The starting design is an 87-residue minibinder with three helices, set against 5,6,7,8-tetrahydromethanopterin hydro-lyase from Pseudomonadota. Every structure and effect described here comes from a predictive model, and nothing has been measured.

Target sequence: MQIINRVMVGESLVGEGNEVAHIDLLIGPRGSAVETAFCNALTNNKDGFTSVLAVIEPNLPCKPNTVMYNKVTIRGSGQAMQLFGPAQSGIAKAVRDCVAEGVIPLEEADNLFICVGVFIHWQARDDSRIHDYNYQATKEAIQRAVTGRPTAAEILSLKS

Starting binder: DSAFERIIRRAEEAVAAGKPGAAFQDFFTEEEAIDILGHISYTRYKKKLKEDRDKGELKLSDEEIEKLASMSAKRMVEVFKAGLKAQ

Predicted starting complex, target first:
């Protein structure tokens, strides 16, 4: 019986200042809209936006298969390096650790896809904070996704 | 009724029925879930940026905060809905 058997969504905001991590996340099995979004994000480009596979090491993709995309336009090489380096590393390690900790069932990992929207502010500069915040935010986003967050009560907090 | 107002009313009904912890995926279609997540993302991020500015941790104008929150939420919705459309 598959625990993660449908499209699940998560969101998390961790950290402070220019290095704040704001993660949105889809997780879902092969055959779901998440696999389709993963394939579309990986193969389609839009001006100022890019996508990249999250890897533990150059030849070791994280499992579940995870694609990252920037949520705000990349304005220069510094932002790009932060996306491809510390943010990517933090996200990949968070996915790995969610499997190791059982948040994502190990036996399902090869049958799942993750799409991650990543925010890098144009003025961010502290690579260590970018890594740590994106790690924490991705773990929280995955946990929120698999436990059905936001709840009804959390949705009510959005009333304007 | 707007889609957001309907979603708020359904959440209010769940809380009134003693289910404040009712899960997101239990009462929305995938497309509705994506729209509401975009709204949540915009609202929470905008609030966070203002709070950090008030603490002196950021120097952003109201226009810059709106641009960042809006761009972030719009991109998220575009990517997620592309997955739904391609099915």
């Amino acid at each position: 019986m598959q625990i993660i058997n449908r499209v699940m969504v998560g969101e998390s905001l961790v950290g402070e200042g220019n290095e704040v991590a704001h993660i949105d996340l889809l997780i879902g099995p092969r055959g779901s809209a998440v696999e389709t979004a993963f394939c579309n994000a990986l193969t389609n480009n839009k001006d100022g936006f890019t996508s990249v596979l999250a890897v533990i090491e150059p030849n070791l993709p994280c499992k579940p298969n995870t694609v990252m995309y920037n949520k705000v336009t990349i304005r220069g090489s510094g932002q790009a390096m932060q996306l491809f380096g510390p943010a990517q590393s933090g996200i990949a390690k968070a996915v790995r650790d969610c499997v190791a900790e059982g948040v994502i069932p190990l036996e399902e990992a090869d049958n799942l896809f993750i799409c991650v929207g990543v925010f890098i502010h144009w003025q961010a500069r502290d690579d260590s904070r970018i890594h740590d915040y994106n790690y924490q935010a991705t773990k929280e986003a995955i946990q929120r996704a698999v436990t059905g967050r936001p709840t009804a009560a959390e949705i009510l907090s959005l009333k304007s | 009724d707007s889609a957001f107002e309907r979603i708020i009313r359904r959440a209010e009904e769940a809380v009134a029925a003693g289910k404040p912890g009712a899960a997101f995926q239990d009462f929305f279609t995938e497309e509705e879930a994506i729209d509401i997540l975009g709204h949540i993302s915009y609202t929470r991020y905008k609030k966070k940026l203002k709070e950090d500015r008030d603490k002196g941790e950021l120097k952003l104008s109201d226009e810059e905060i709106e641009k960042l929150a809006s761009m972030s939420a719009k991109r998220m919705v575009e990517v997620f809905k592309a997955g739904l459309k391609a099915q």

Helix 1 rests on target Ala152, Ile155 and Leu156, and the following loop hydrogen-bonds to the target backbone nearby. Helix 2 crosses target Val9, Glu11 and His22, while helix 3 runs past target Val72, Tyr69 and Ala33. Each step is compared with the parent, the best design so far.

## Step 1: Position 80

Problem: What does Phe80Met do in helix 3?

Solution: Predicted affinity stays about level, so the parent stands. Methionine covers target Asp24, Leu25 and Leu26 as phenylalanine does, suggesting that this patch needs no aromatic ring.

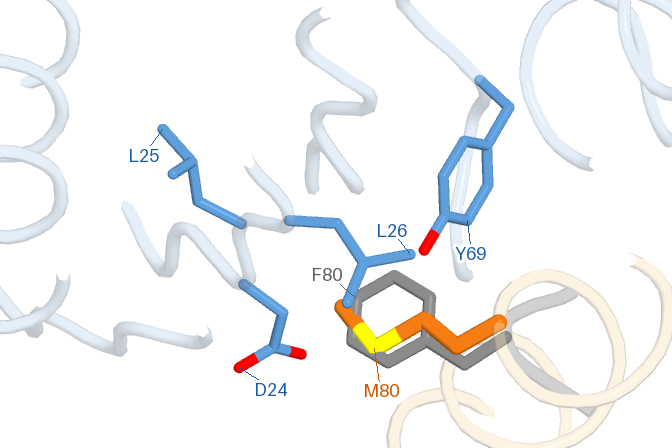
Phe80Met, with the old side chain gray, the new one orange, and target Asp24, Leu25, Leu26 and Tyr69 blue. Only one of the repeated predictions is pictured each time, with dashes for its possible hydrogen bonds; only those that persist from model to model count as bonds in the text.

## Step 2: Position 87

Problem: How does Gln87Met fare at the binder's C-terminus?

Solution: Computed binding hardly moves, and glutamine stays. A hydrogen bond to the backbone of target Gly31 gives way to contact with target Ser32, apparently an even trade.

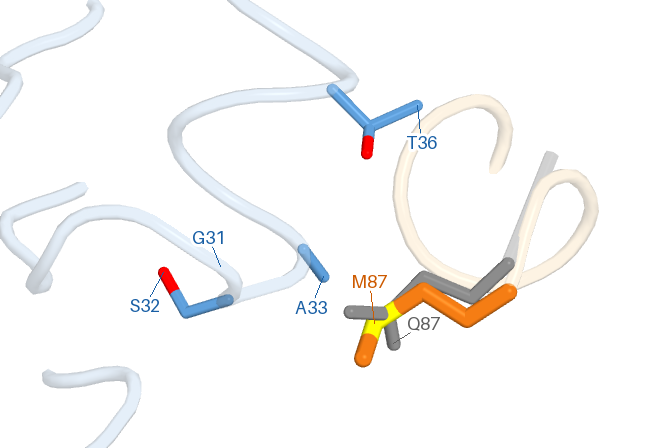
Gln87Met beside target Gly31, Ser32 and Ala33.

## Step 3: Positions 12 and 22

Problem: What comes of Glu12Trp/Ala22Trp, in helix 1 and the following loop?

Solution: The variant is expected to bind about as well and is set aside. Trp12 still meets target Leu156 but loses the salt bridge to target Lys159. Trp22 gives up a backbone hydrogen bond with target Ala152 and finds no lasting partner for its bulk.

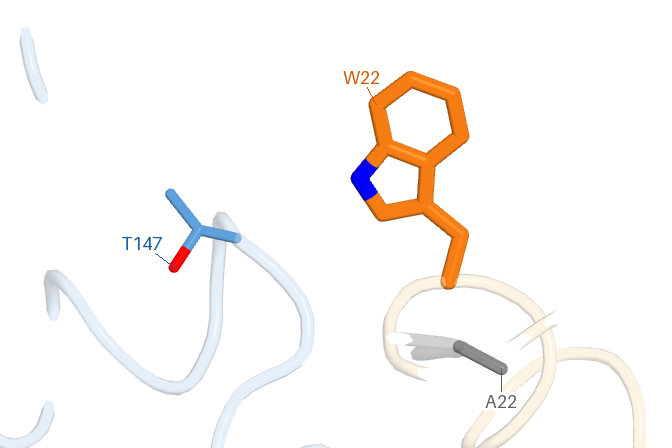
Ala22Trp near target Thr147, with the old binder overlaid on the new pose.

## Step 4: Positions 8 and 15

Problem: Does Ile8Leu/Val15Ile in helix 1 change anything?

Solution: Predicted affinity is much the same, and neither replacement is kept. Leu8 retains target Ile155, Leu156 and Lys159, while Ile15 holds target Leu156 and exchanges target Ala152 for Ala153. Similar hydrocarbon side chains seem interchangeable here.

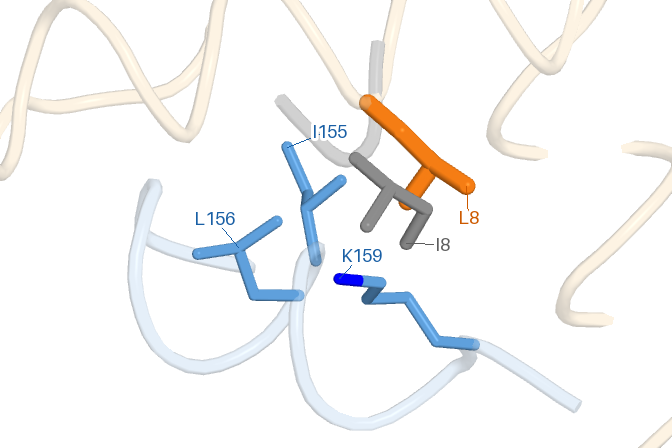
Ile8Leu against target Ile155, Leu156 and Lys159.

## Step 5: Positions 11 and 44

Problem: What should we expect of Ala11Phe/Arg44His, in helices 1 and 2?

Solution: The model finds binding about equally likely, so the parent remains. Phe11 takes over alanine's partners, but binder Ile8 loses target Ile155 and Leu156. His44 meets target Glu11 with a hydrogen bond in place of a salt bridge.

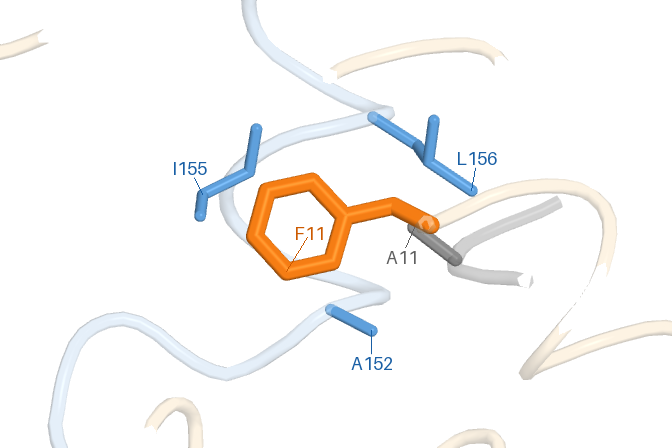
Ala11Phe facing target Ala152, Ile155 and Leu156.

## Step 6: Position 30

Problem: Glu30Lys reverses a charge at the start of helix 2. Does it matter?

Solution: Computed binding holds steady, and glutamate stays. Both residues lean on target Val7 without forming a salt bridge, so charge probably counts for little here.

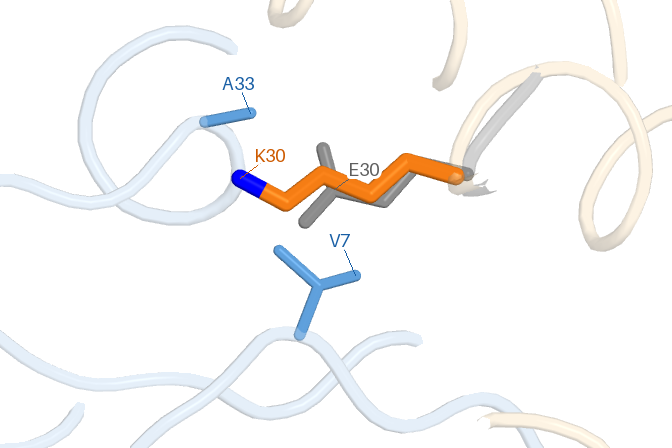
Glu30Lys with target Val7 and Ala33.

## Step 7: Position 40

Problem: What happens when Ile40Arg adds a charge to helix 2?

Solution: Predicted affinity shows no clear shift, and isoleucine remains. Arginine gains a salt bridge to target Glu11, but leaves target Pro150 and Leu158 and approaches the target's positive Arg144. Gain and cost may cancel.

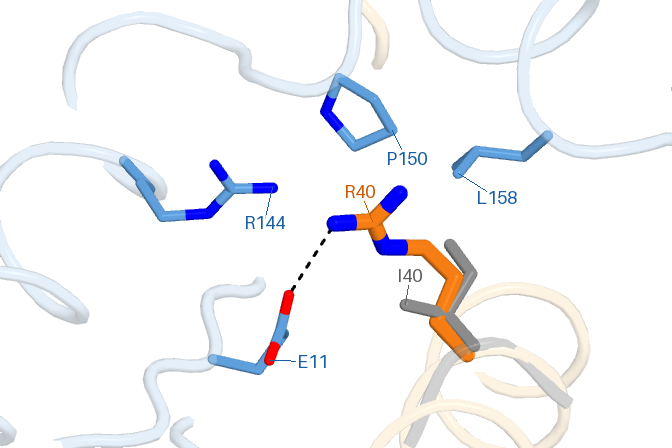
Ile40Arg among target Glu11, Arg144, Pro150 and Leu158.

## Step 8: Position 11

Problem: How does the design respond to Ala11Gly in helix 1?

Solution: It is predicted to bind about as tightly, and the parent is unchanged. Alanine nestles against target Ala152, Ile155 and Leu156, a patch glycine only grazes, so the methyl group appears to contribute little.

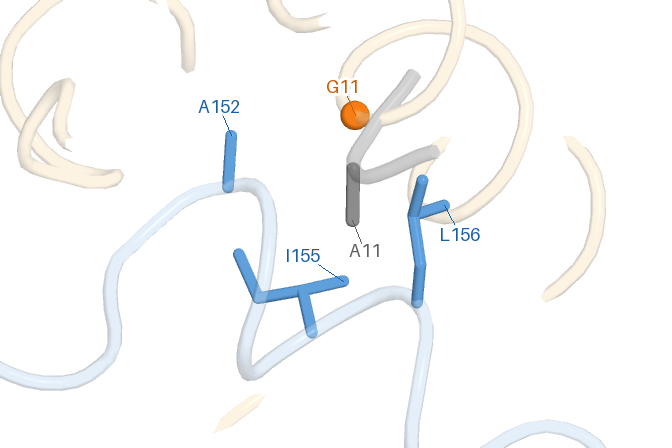
Ala11Gly opposite target Ala152, Ile155 and Leu156.

## Step 9: Position 24

Problem: Phe24Asn puts a small amide in the loop after helix 1. What follows?

Solution: Predicted affinity rises, and this variant becomes the parent. Phenylalanine lies against target Val9, Pro150 and Ile155. Asparagine instead hydrogen-bonds to the backbone of target Gly148, Arg149 and Pro150, and binder Glu30 gains a bond to the backbone of target Val7. An amide can both donate and accept hydrogen bonds, which probably suits this target loop's peptide groups better than a ring does.

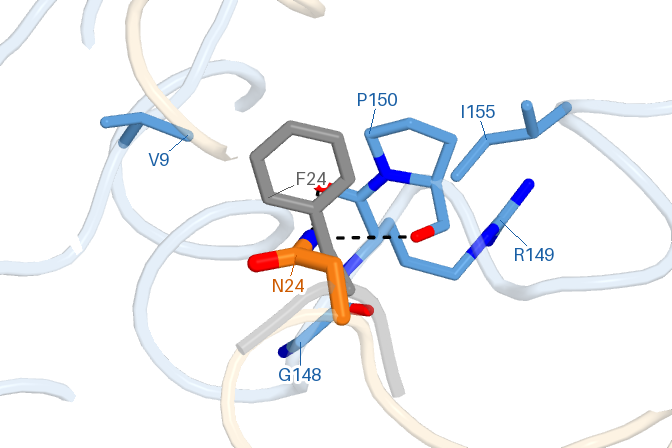
Phe24Asn with target Val9, Gly148, Arg149, Pro150 and Ile155.

## Step 10: Position 45

Problem: Where does Tyr45Glu, in helix 2, leave the design?

Solution: Computed binding is about where it was, so tyrosine stays. Glutamate keeps contact with target His22 and Phe119 and adds a hydrogen bond to that histidine, without evident benefit.

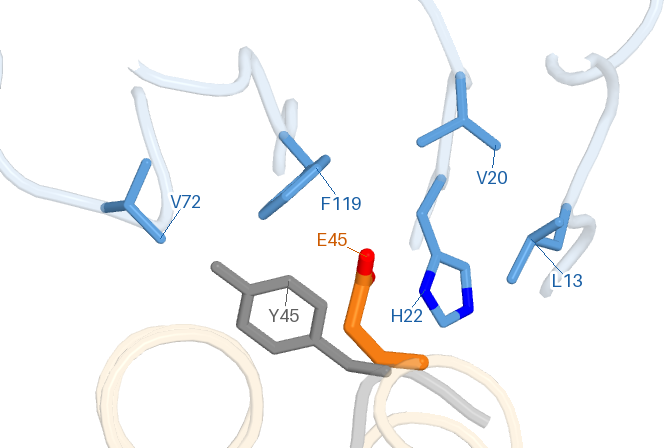
Tyr45Glu near target Leu13, His22 and Phe119.

## Step 11: Position 22

Problem: What does Ala22Ser do in the loop after helix 1?

Solution: The model expects a similar binder, and alanine is retained. The backbone hydrogen bond with target Ala152 fades to a glancing contact. As in step 3, that bond looks dispensable.

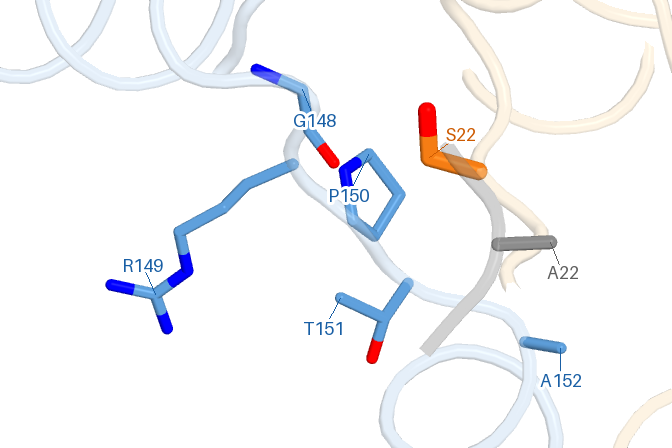
Ala22Ser along target Gly148 to Ala152, with the old binder overlaid on the new pose.

## Step 12: Positions 37 and 75

Problem: How does Leu37Val/Arg75Asp, in helices 2 and 3, compare?

Solution: Predicted affinity falls sharply, and the pair is rejected. The shorter Val37 keeps target Val9 and Glu11 but loses target Gly10. Asp75 abandons target Phe49 and Tyr69, and binder Ala33, Ser72 and Phe80 also shed contacts. Lost packing may outweigh any relief from removing arginine's charge near target Lys46, though neither replacement can be blamed alone.

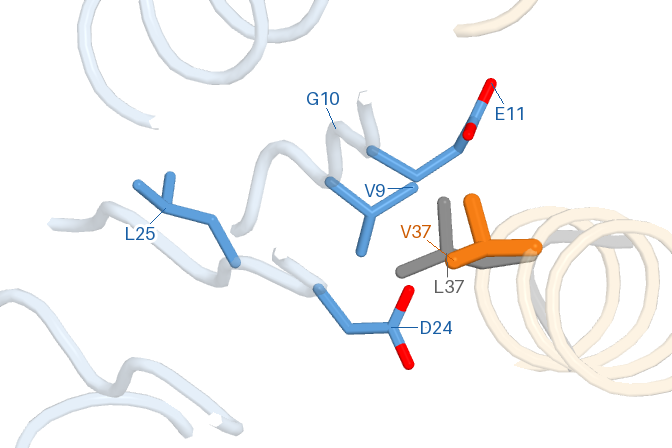
Leu37Val over target Val9, Gly10 and Glu11.

## Step 13: Position 28

Problem: What is the effect of Phe28Leu, in the loop before helix 2?

Solution: The design is predicted to bind more tightly and becomes the parent. Phenylalanine's contact with target Ile155 disappears, while the backbone of Leu28 hydrogen-bonds to target Arg6. Perhaps the smaller side chain lets the loop settle differently.

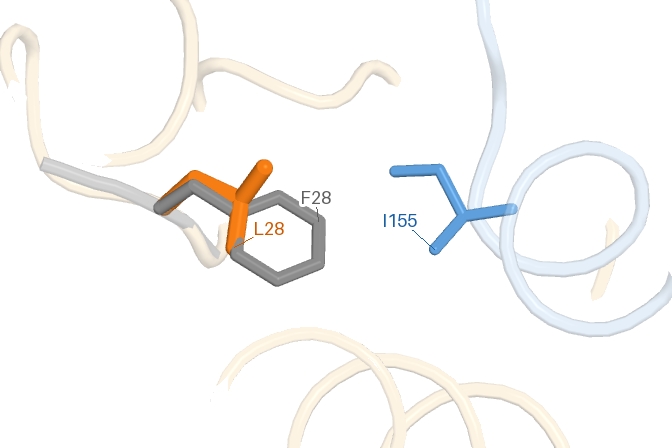
Phe28Leu near target Ile155.

## Step 14: Position 58

Problem: Does Leu58Asp, in the loop between helices 2 and 3, make a difference?

Solution: Computed binding is essentially unchanged, and leucine stays. Nonpolar contact with target His121 becomes a hydrogen bond to it, and the histidine seems to accept either.

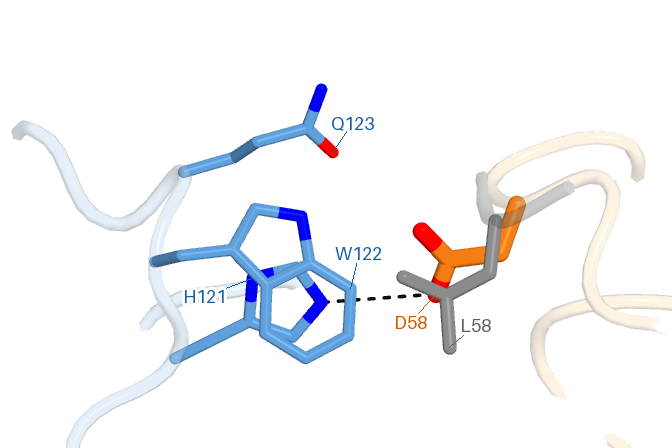
Leu58Asp beside target His121, Trp122 and Gln123.

## Step 15: Position 20

Problem: What results from Pro20Ala, in the loop after helix 1?

Solution: Binding is about as likely by the model, so proline remains. The hydrogen bond with target Ala153 survives, presumably because it involves only backbone atoms.

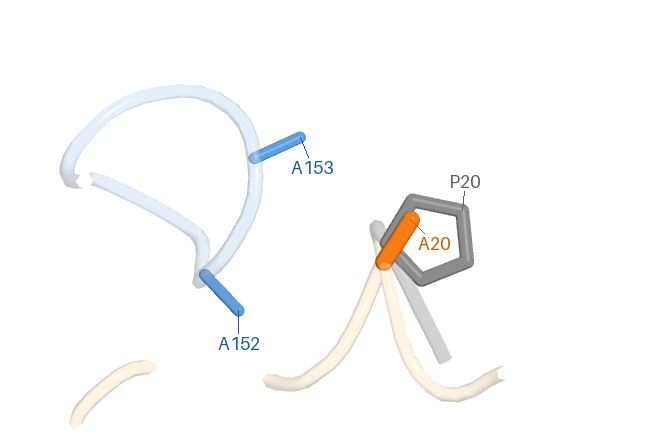
Pro20Ala next to target Ala152 and Ala153.

## Step 16: Positions 57 and 71

Problem: Glu57Leu/Met71Glu alters the loop before helix 3 and the helix itself. What happens?

Solution: Computed binding goes up, and both replacements are carried forward. Glu57 only brushes the target, whereas Leu57 rests against target Glu16. Glu71 loses methionine's contact with target Phe49, keeps target Val72, and hydrogen-bonds to the side chain and backbone of target Thr73. The new packing, the carboxylate's hydrogen bonds or both could be responsible.

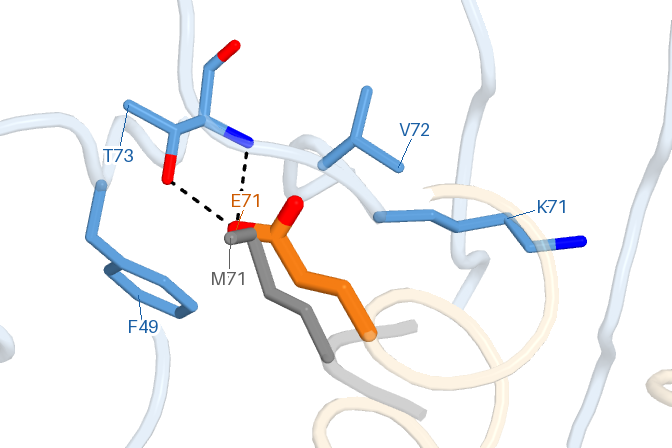
Met71Glu with target Phe49, Lys71, Val72 and Thr73.

## Step 17: Position 21

Problem: How does Gly21Ser fare in the loop after helix 1?

Solution: Predicted affinity scarcely changes, and glycine stays. Either residue merely skims target Thr151, so the hydroxyl seems to have little to do.

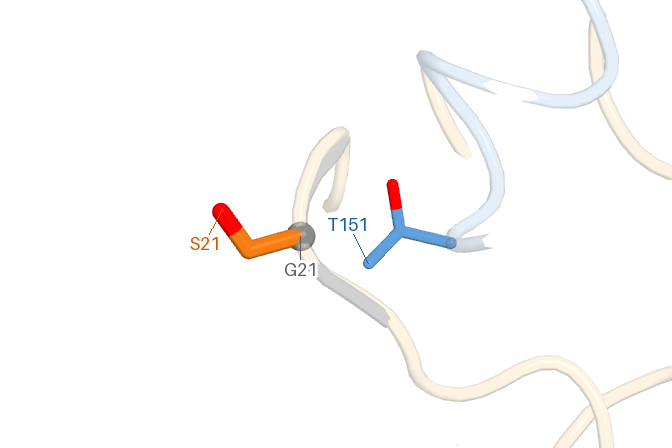
Gly21Ser near target Thr151.

## What the target wants

The best design carries Phe24Asn/Phe28Leu/Glu57Leu/Met71Glu and is expected to be a far stronger binder than the start.

Final binder: DSAFERIIRRAEEAVAAGKPGAANQDFLTEEEAIDILGHISYTRYKKKLKEDRDKGLLKLSDEEIEKLASESAKRMVEVFKAGLKAQ

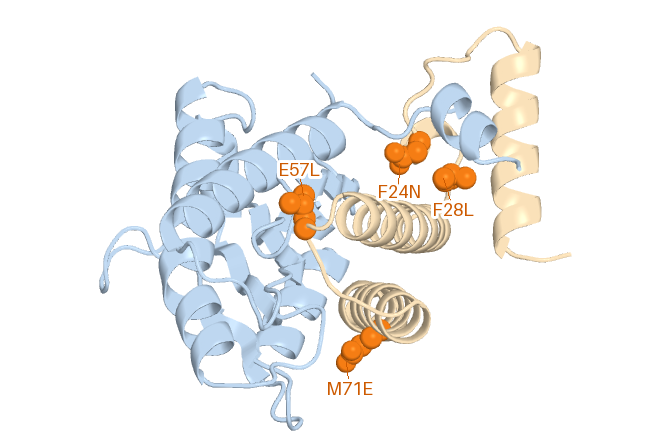
The final complex, with the target pale blue, the binder pale orange and side chains that differ from the start as orange spheres.

The predictions favor a binder whose first loop is held by hydrogen bonds. That means asparagine at 24, facing the backbone of target Gly148 to Pro150, and leucine over phenylalanine at 28, where the binder backbone meets target Arg6. They also favor binder Leu57 and Glu71 as a pair, against target Glu16 and Thr73 respectively.

Nonpolar side chains at binder positions 8, 11 and 15 cover the patch around target Leu156, and another at 80 covers target Leu26, all with some freedom of shape. Extra bulk in helix 1 brings no predicted gain in the combinations tried, nor do new charges at 30, 40, 45 or 58.

The change to avoid is shortening binder Leu37 while turning Arg75 into aspartate. The predictions favor side chains with reach at these positions: leucine across target Val9 to Glu11, and arginine along the rings of target Phe49 and Tyr69.